# Mutating a minibinder against RimM

The target is ribosome maturation factor RimM from Acidaminobacter, and the site poses a problem of mixed chemistry. Its strands and loops place aromatic and aliphatic side chains among charged ones, so a partner must cover greasy surface without stranding charges away from water.

Target sequence: MNNKTDRFVVGQIVNTHGLRGDVKIKAFTSSPEDFEAFETLLVQGEGEKKFKIENVRYVKGLVLVKFEGIDDINAAERYKNRELYRLRADYGTLEEGEHFIVDLIGLDVIDEHQGHVGTIKDVSTNGAQNLYVVAREGKPDFYIPVVKAFVKKVSIEEGRVLVSLIEGMIE

Starting minibinder, 63 residues: GRYFIEHIFLYFRKDFNGNDKANLIIVAKDEDGKEVIQSAVISEPKDPAKIQEKLDELLAFFQ

Predicted starting complex, target first:
Amino acid sequence: MNNKTDRFVVGQIVNTHGLRGDVKIKAFTSSPEDFEAFETLLVQGEGEKKFKIENVRYVKGLVLVKFEGIDDINAAERYKNRELYRLRADYGTLEEGEHFIVDLIGLDVIDEHQGHVGTIKDVSTNGAQNLYVVAREGKPDFYIPVVKAFVKKVSIEEGRVLVSLIEGMIE
Amino acid sequence: GRYFIEHIFLYFRKDFNGNDKANLIIVAKDEDGKEVIQSAVISEPKDPAKIQEKLDELLAFFQ
Repeated sequence: MNNKTDRFVVGQIVNTHGLRGDVKIKAFTSSPEDFEAFETLLVQGEGEKKFKIENVRYVKGLVLVKFEGIDDINAAERYKNRELYRLRADYGTLEEGEHFIVDLIGLDVIDEHQGHVGTIKDVSTNGAQNLYVVAREGKPDFYIPVVKAFVKKVSIEEGRVLVSLIEGMIE
Repeated sequence: GRYFIEHIFLYFRKDFNGNDKANLIIVAKDEDGKEVIQSAVISEPKDPAKIQEKLDELLAFFQ
């Protein structure tokens, strides 16, 4: 079963920063620098209100964000511990071969020679290297590097991803 | 032949028995644009010398 979500959790406000309304955010995105492309965010508990981002900086492994209209530490304190979301509609058209991670989770993994080998549990990211984490019943997860050599077709509509595994990837 | 290395992957995992393993995978193309892949499963991946030994071994194929 393939379900699409309308909003994605992209981070969580963990504390305030300074006296002028900045907040520290723990990013859940593939790269913290993704926040530089966001014009607005939704905040947990604030309904559909779009909070406009004025400035993005980085401090000690966290994303530092100034929101328009949140201008002092007392105002910023209100939002401590809130999750931050983006709407699917705000991402526009994806490039060919790009996919939202949430849309990949739960897809059946079909190998060209072995058939069904598992389901996508997660997408592990490490800088420029993405891996599908593939779960199997009663067996250890295995990993597929996300490049054209191994990932042949992703069909969210059909609920599957076609892969070409090599020796040593799966036990 | 001549090869053009496109990717080197190194990632760590557990095997069926819970032992530490790593996969080292080199994806290259030959002069005709065909994919050529060399890979190894590394036992004892916490030892950097074991990783380097396998990397050197795989890279030698492309020289």

Nothing here is measured: all structures and effects on binding are a model's predictions. Each mutant is compared with the baseline, the best design so far. Mutations are always in the binder, and residues numbered above 100 belong to the target.

## Tryptophan in place of His7, aspartate in place of Glu35

His7, on the binder's first strand, rests against the target's Val147, and Glu35, on the third, against Ala149. Should a mutant with tryptophan and aspartate at these respective positions bind worse than the starting design?

No, it is predicted to bind better and becomes the baseline. Both new residues keep the same partners. The broad indole may cover Val147 more fully, but neither mutation can be credited alone.

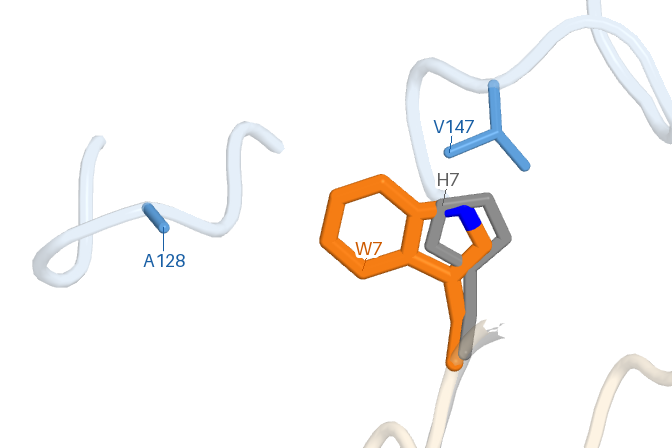
Tryptophan in place of His7 is shown near Ala128 and Val147, with the old side chain gray, the new one orange and target residues blue. Here and below, any dashes link polar atoms that lie close in one sampled model; a bond that most other predictions lack is treated as absent in the text.

## Leucine in place of Trp7

Trp7 lies against the target's Val147. True or false: leucine here would boost affinity?

False; predicted affinity falls sharply, and tryptophan stays. The mutant has no reliably modelled placement on the target. Hydrophobicity alone seems insufficient, and a flat ring may fit better than a branched chain.

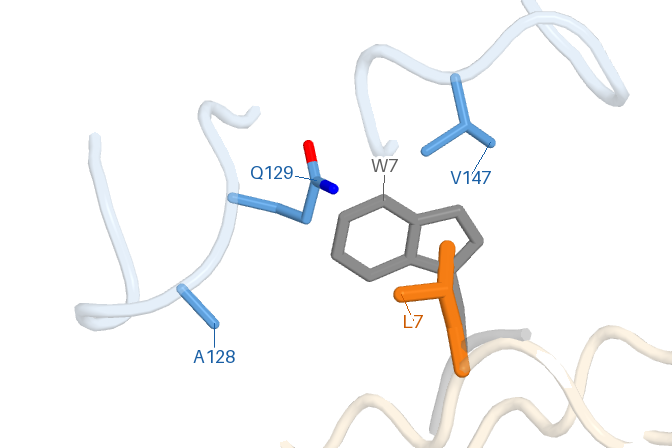
Leucine in place of Trp7 is shown with the target's Ala128, Gln129 and Val147.

## Alanine in place of Arg13

Arg13, on the first strand, leans on the target's Tyr143 and forms a salt bridge with Glu171. Is alanine here likely to harm binding?

Yes, the predicted harm is large, and arginine is retained. No convincing bound arrangement emerges, plausibly because a methyl group offers neither arginine's reach across Tyr143 nor its polar tip.

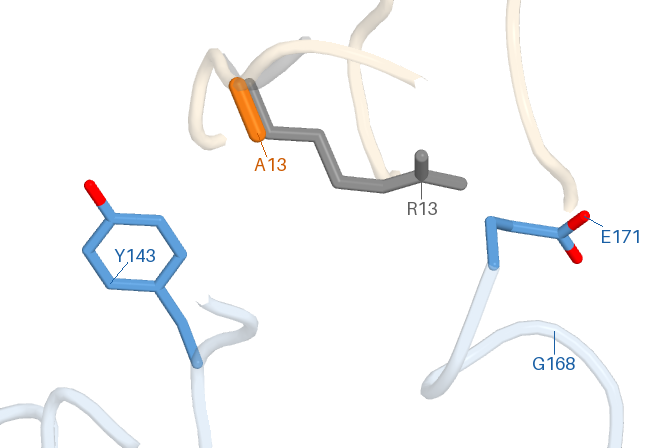
Alanine in place of Arg13 is shown with the target's Tyr143, Gly168 and Glu171.

## Leucine in place of Asp15

Asp15, on the first strand, only grazes the target's Pro140 and Glu171. Does leucine here undermine what the baseline does well?

Yes, it weakens predicted binding and is dropped. Leucine grazes the same pair, while the binder's Phe16 gains contact with Gly138 and its Ile25 loses Met169. A greasy side chain may be poorly suited to a position with so little to cover.

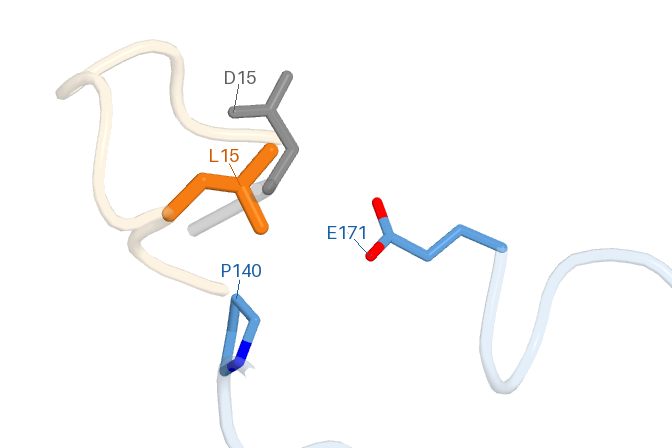
Leucine in place of Asp15 is shown with the target's Pro140 and Glu171.

## Aspartate in place of Phe16

Phe16, in a binder loop, sits against the target's Pro140. What happens to binding if it becomes aspartate?

Predicted binding increases, and this mutant becomes the baseline. Asp16 forms a salt bridge with Arg136 and touches Glu171. Elsewhere, the binder's Trp7 gains Gln129 and its Ile25 loses Met169. Pairing with the target's arginine probably outweighs both the lost ring contact and the nearness of another acid.

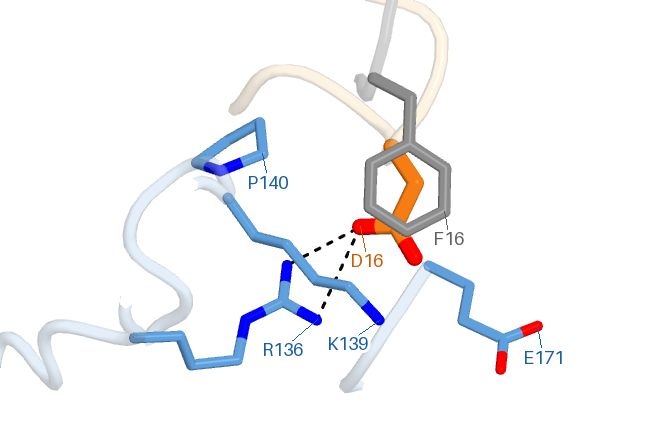
Aspartate in place of Phe16 is shown with the target's Arg136, Lys139, Pro140 and Glu171.

## Leucine in place of Phe9, aspartate in place of Tyr11

On the first strand, Phe9 meets the target's Gln129, Pro145 and Val147, while Tyr11 covers Leu131 and Tyr143. Does combining leucine at 9 with aspartate at 11 enhance binding?

No, it greatly reduces predicted binding, and neither mutation is kept. The model finds no dependable complex. Removing both rings and putting a charge beside nonpolar surface is probably costly, though the blame cannot be divided.

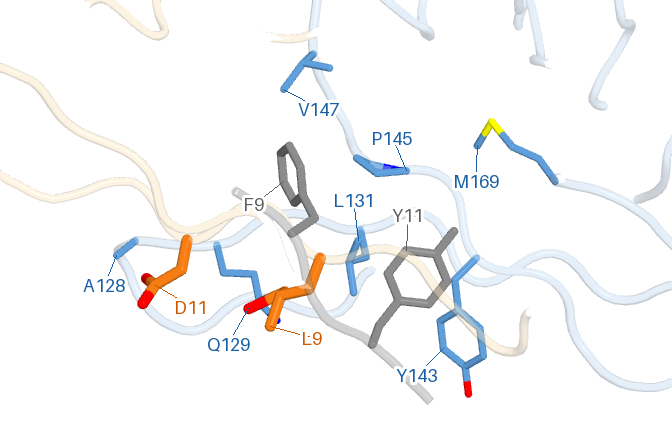
Leucine in place of Phe9 and aspartate in place of Tyr11 are shown with target residues including Gln129, Leu131, Tyr143, Pro145 and Val147.

## Glutamine in place of Asp15

Asp15 now touches the target's Glu171. Should a mutant with glutamine here bind worse than the baseline?

Yes, it is predicted to bind worse, so aspartate stays. Gln15 only brushes Pro140, the binder's Asp16 loses contact with Glu171, and its Arg13 gains a hydrogen bond to the Ile170 backbone. Since leucine also does worse, aspartate may help shape the adjoining binder loop despite the nearby target acid.

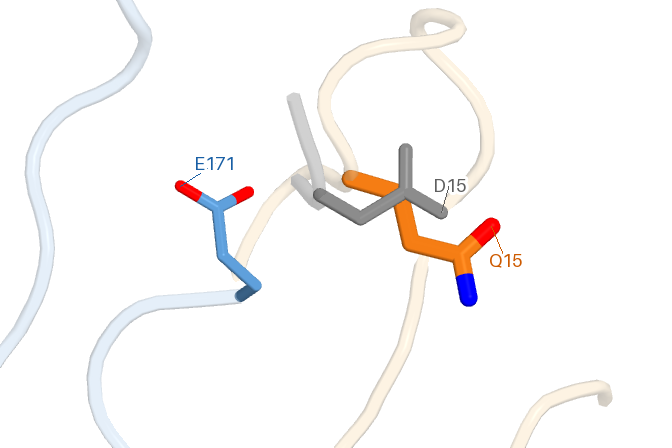
Glutamine in place of Asp15 is shown with the target's Glu171.

## Leucine in place of Ile37

Ile37, on the third strand, nestles against the target's Phe150 and Ile166. True or false: leucine here would raise affinity?

False; computed affinity goes down, and isoleucine remains. Leucine keeps Phe150 but loses Ile166. The two side chains are isomers, so the position of the branch probably decides whether both partners are reached.

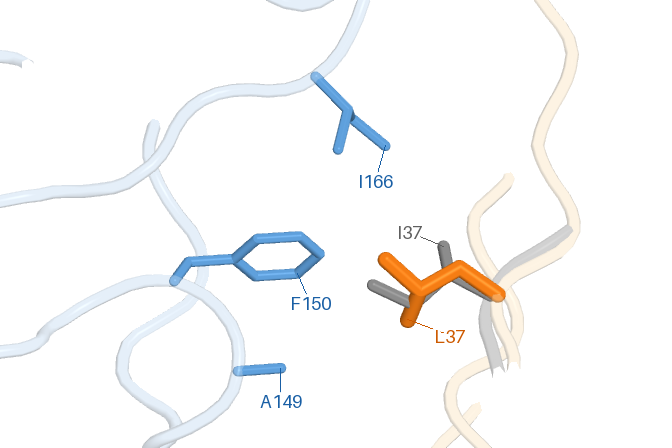
Leucine in place of Ile37 is shown with the target's Ala149, Phe150 and Ile166.

## Valine in place of Lys14

Lys14, on the first strand, contacts the target's Pro140. Is valine here likely to be harmful?

No, it is predicted to be beneficial and joins the baseline. Valine only skims Pro140 and Asp141, so the contacts do not explain the gain. Its preference for strand conformations may steady the binder.

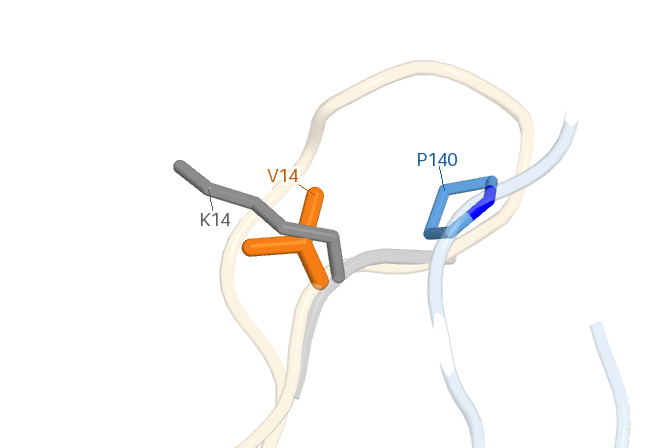
Valine in place of Lys14 is shown with the target's Pro140.

## Phenylalanine in place of Arg13

Arg13 now lies along the target's Tyr143 and hydrogen bonds to the Gly168 backbone. Does phenylalanine here undermine the baseline?

Yes, predicted binding suffers severely, and the mutant is discarded. Its position on the target is unresolved. A rigid ring cannot supply that hydrogen bond and may not fit where a flexible chain does.

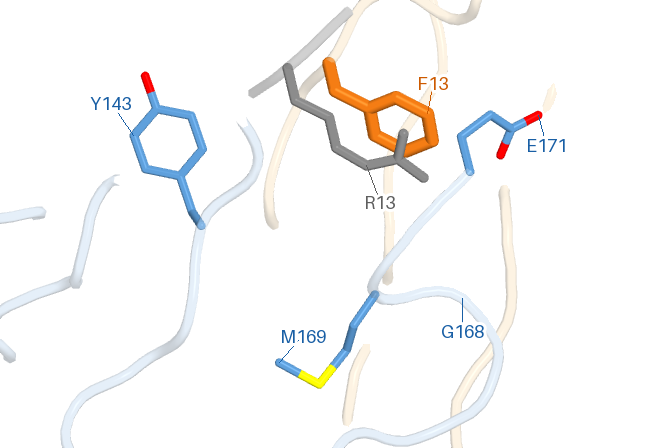
Phenylalanine in place of Arg13 is shown with the target's Tyr143, Gly168, Met169 and Glu171.

## Tyrosine in place of Phe9

Phe9 sits among the target's Gln129, Pro145 and Val147. Suppose it becomes tyrosine: what happens to binding?

Modelled binding decreases, so phenylalanine stays. Tyrosine keeps those partners and adds Leu131, while the binder's Asp16 loses its close charge encounter with Glu171. These changes do not explain the decline; perhaps the hydroxyl sheds water without finding a hydrogen bond in return.

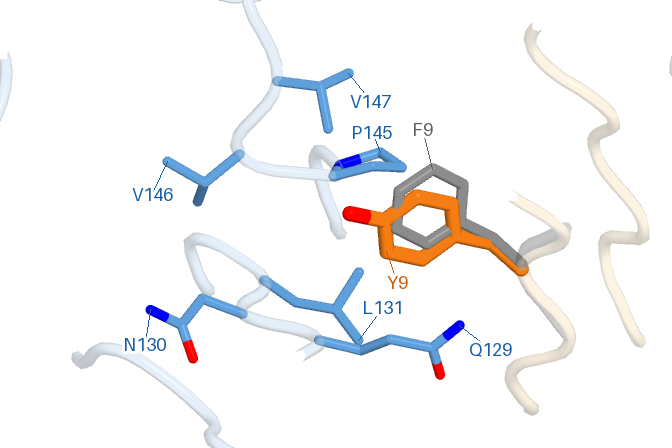
Tyrosine in place of Phe9 is shown with target residues including Gln129, Leu131, Pro145 and Val147.

## Valine in place of Tyr11

Tyr11 covers the target's Leu131 and Tyr143. Does valine here enhance binding?

No, it reduces predicted binding, and tyrosine is kept. Valine touches the same residues, but probably covers less of these target strands than a broad ring does.

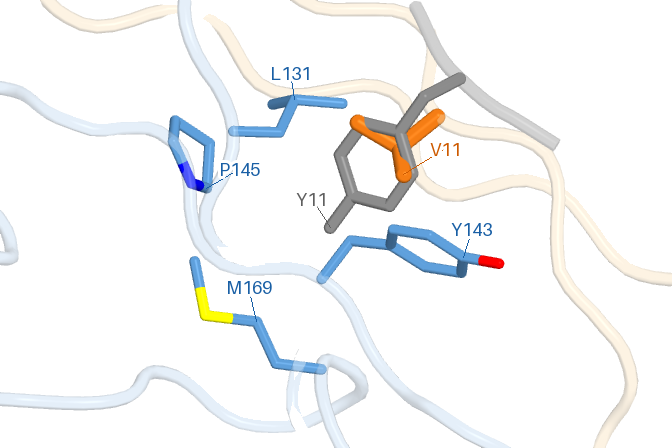
Valine in place of Tyr11 is shown with the target's Leu131, Tyr143, Pro145 and Met169.

## Serine in place of Val41

Val41, on the third strand, rests on the target's Gly168. Should the serine mutant bind worse than the baseline?

Yes, it is expected to bind worse and is set aside. Serine leaves Gly168 and scarcely reaches Glu171. The binder's Arg13 trades its Gly168 hydrogen bond for a Glu171 salt bridge. Its Asp16 gains a backbone hydrogen bond with Glu171, and Asp15 replaces Asp16 as the acid close to that target residue. Valine may help hold this target loop in a favorable position.

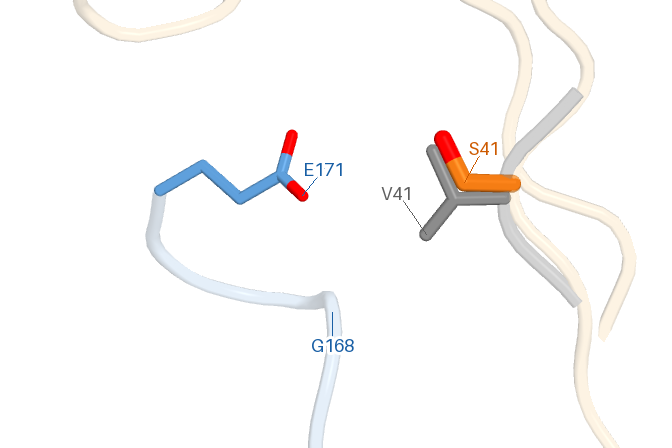
Serine in place of Val41 is shown with the target's Gly168 and Glu171.

## Valine in place of Arg13

Arg13 engages the target's Tyr143 and the Gly168 backbone. True or false: valine here would improve affinity?

False; predicted affinity drops, and arginine remains. Valine preserves contact with Tyr143 but loses the hydrogen bond, which probably matters more than the accompanying relief of repulsion between the binder's Asp16 and the target's Glu171.

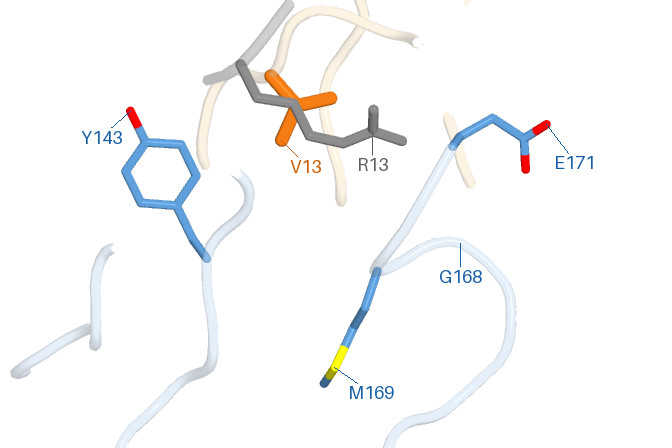
Valine in place of Arg13 is shown with the target's Tyr143, Gly168, Met169 and Glu171.

## Histidine in place of Trp7, lysine in place of Gln38

Trp7 touches the target's Gln129 and Val147, while Gln38, on the third strand, has no lasting target partner. Is histidine at 7 together with lysine at 38 likely to be harmful?

No, the pair is predicted to be about neutral, and the baseline stands. Histidine keeps only Val147, lysine finds no steady partner, and the charge of the binder's Asp16 is no longer close to Glu171. A smaller ring may suffice at 7, although the paired mutation leaves this uncertain.

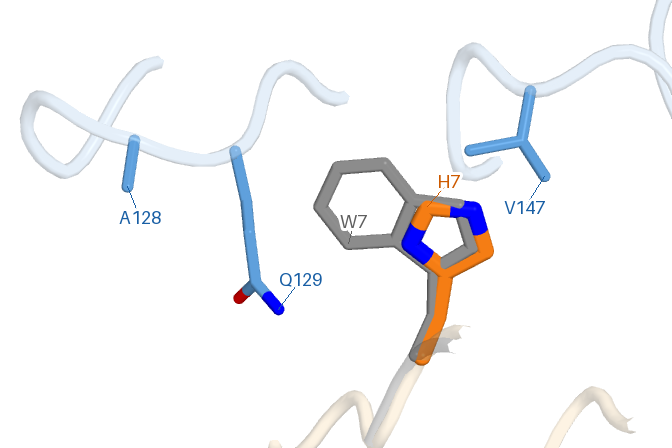
Histidine in place of Trp7 is shown with the target's Ala128, Gln129 and Val147.

## Glutamate in place of Ser39

Ser39, on the third strand, lightly brushes the target's Ile166 and Glu167. Does glutamate here undermine the baseline?

Yes, predicted binding is far worse, and serine stays. No trustworthy complex is available to inspect, but a longer, acidic side chain could crowd Ile166 or repel Glu167.

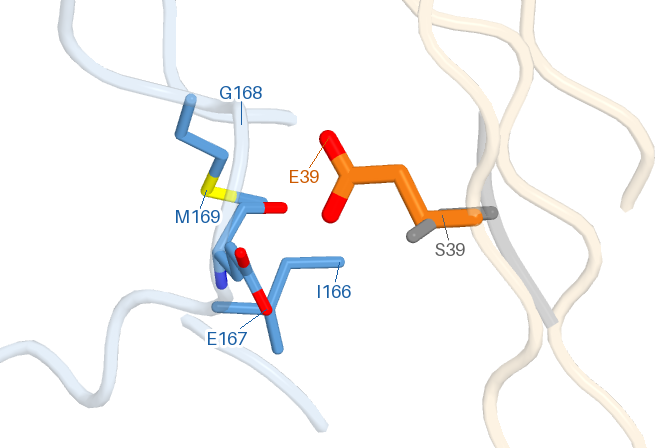
Glutamate in place of Ser39 is overlaid on the earlier design's pose, with the target's Ile166, Glu167, Gly168 and Met169.

## Lysine in place of Phe12

Phe12, on the first strand, makes only glancing contact with the target's Tyr143. What happens to binding with lysine here?

Computed binding decreases, and phenylalanine is retained. Lysine's contact is just as marginal, so the interface offers no explanation. The ring may instead support the binder's own fold.

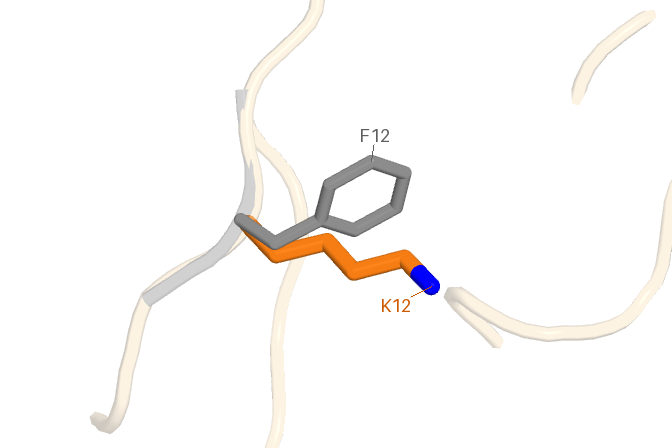
Lysine in place of Phe12 is shown with no target residue near enough to draw.

## The best design and what this target wants

The best design carries tryptophan in place of His7, valine in place of Lys14, aspartate in place of Phe16 and aspartate in place of Glu35. It is predicted to bind far better than the starting design, with a confidently modelled interface.

Final sequence: GRYFIEWIFLYFRVDDNGNDKANLIIVAKDEDGKDVIQSAVISEPKDPAKIQEKLDELLAFFQ

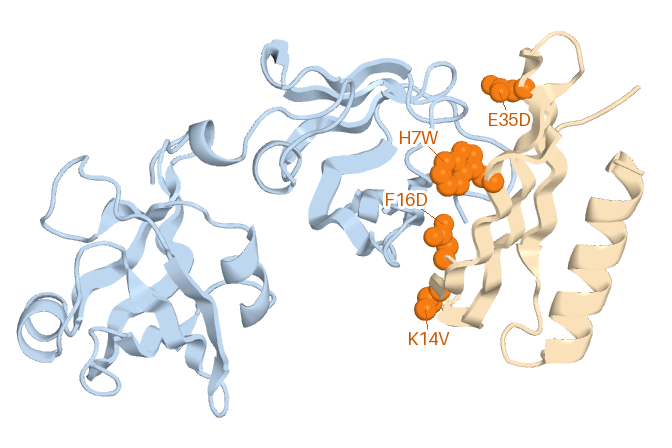
The whole final complex is shown with the target pale blue, the binder pale orange and side chains that differ from the start as orange spheres.

The predictions favor a row of rings on the binder's first strand: tryptophan or perhaps histidine at 7 against Val147, phenylalanine at 9 over Gln129, Pro145 and Val147, and tyrosine at 11 over Leu131 and Tyr143. Arginine at 13, which reaches both Tyr143 and the Gly168 backbone, outperforms every replacement tried. Aspartate is favored at 16, opposite the target's Arg136.

On the other strands, the modelled interface uses branched nonpolar side chains: Ile25, Val27 and Ile37 around the target's Phe150, and Val41 on Gly168. The binder's Ile8 backbone and Asn23 add hydrogen bonds to Gln129 and Gly168, though positions 8, 23, 25 and 27 are untested. At the margins, the predictions prefer Phe12, Val14 and Asp15 despite their sparse contacts.

They argue against leucine at 7 or 37, an added hydroxyl at 9, a smaller side chain at 11, serine at 41 and glutamate at 39, beside the target's Glu167.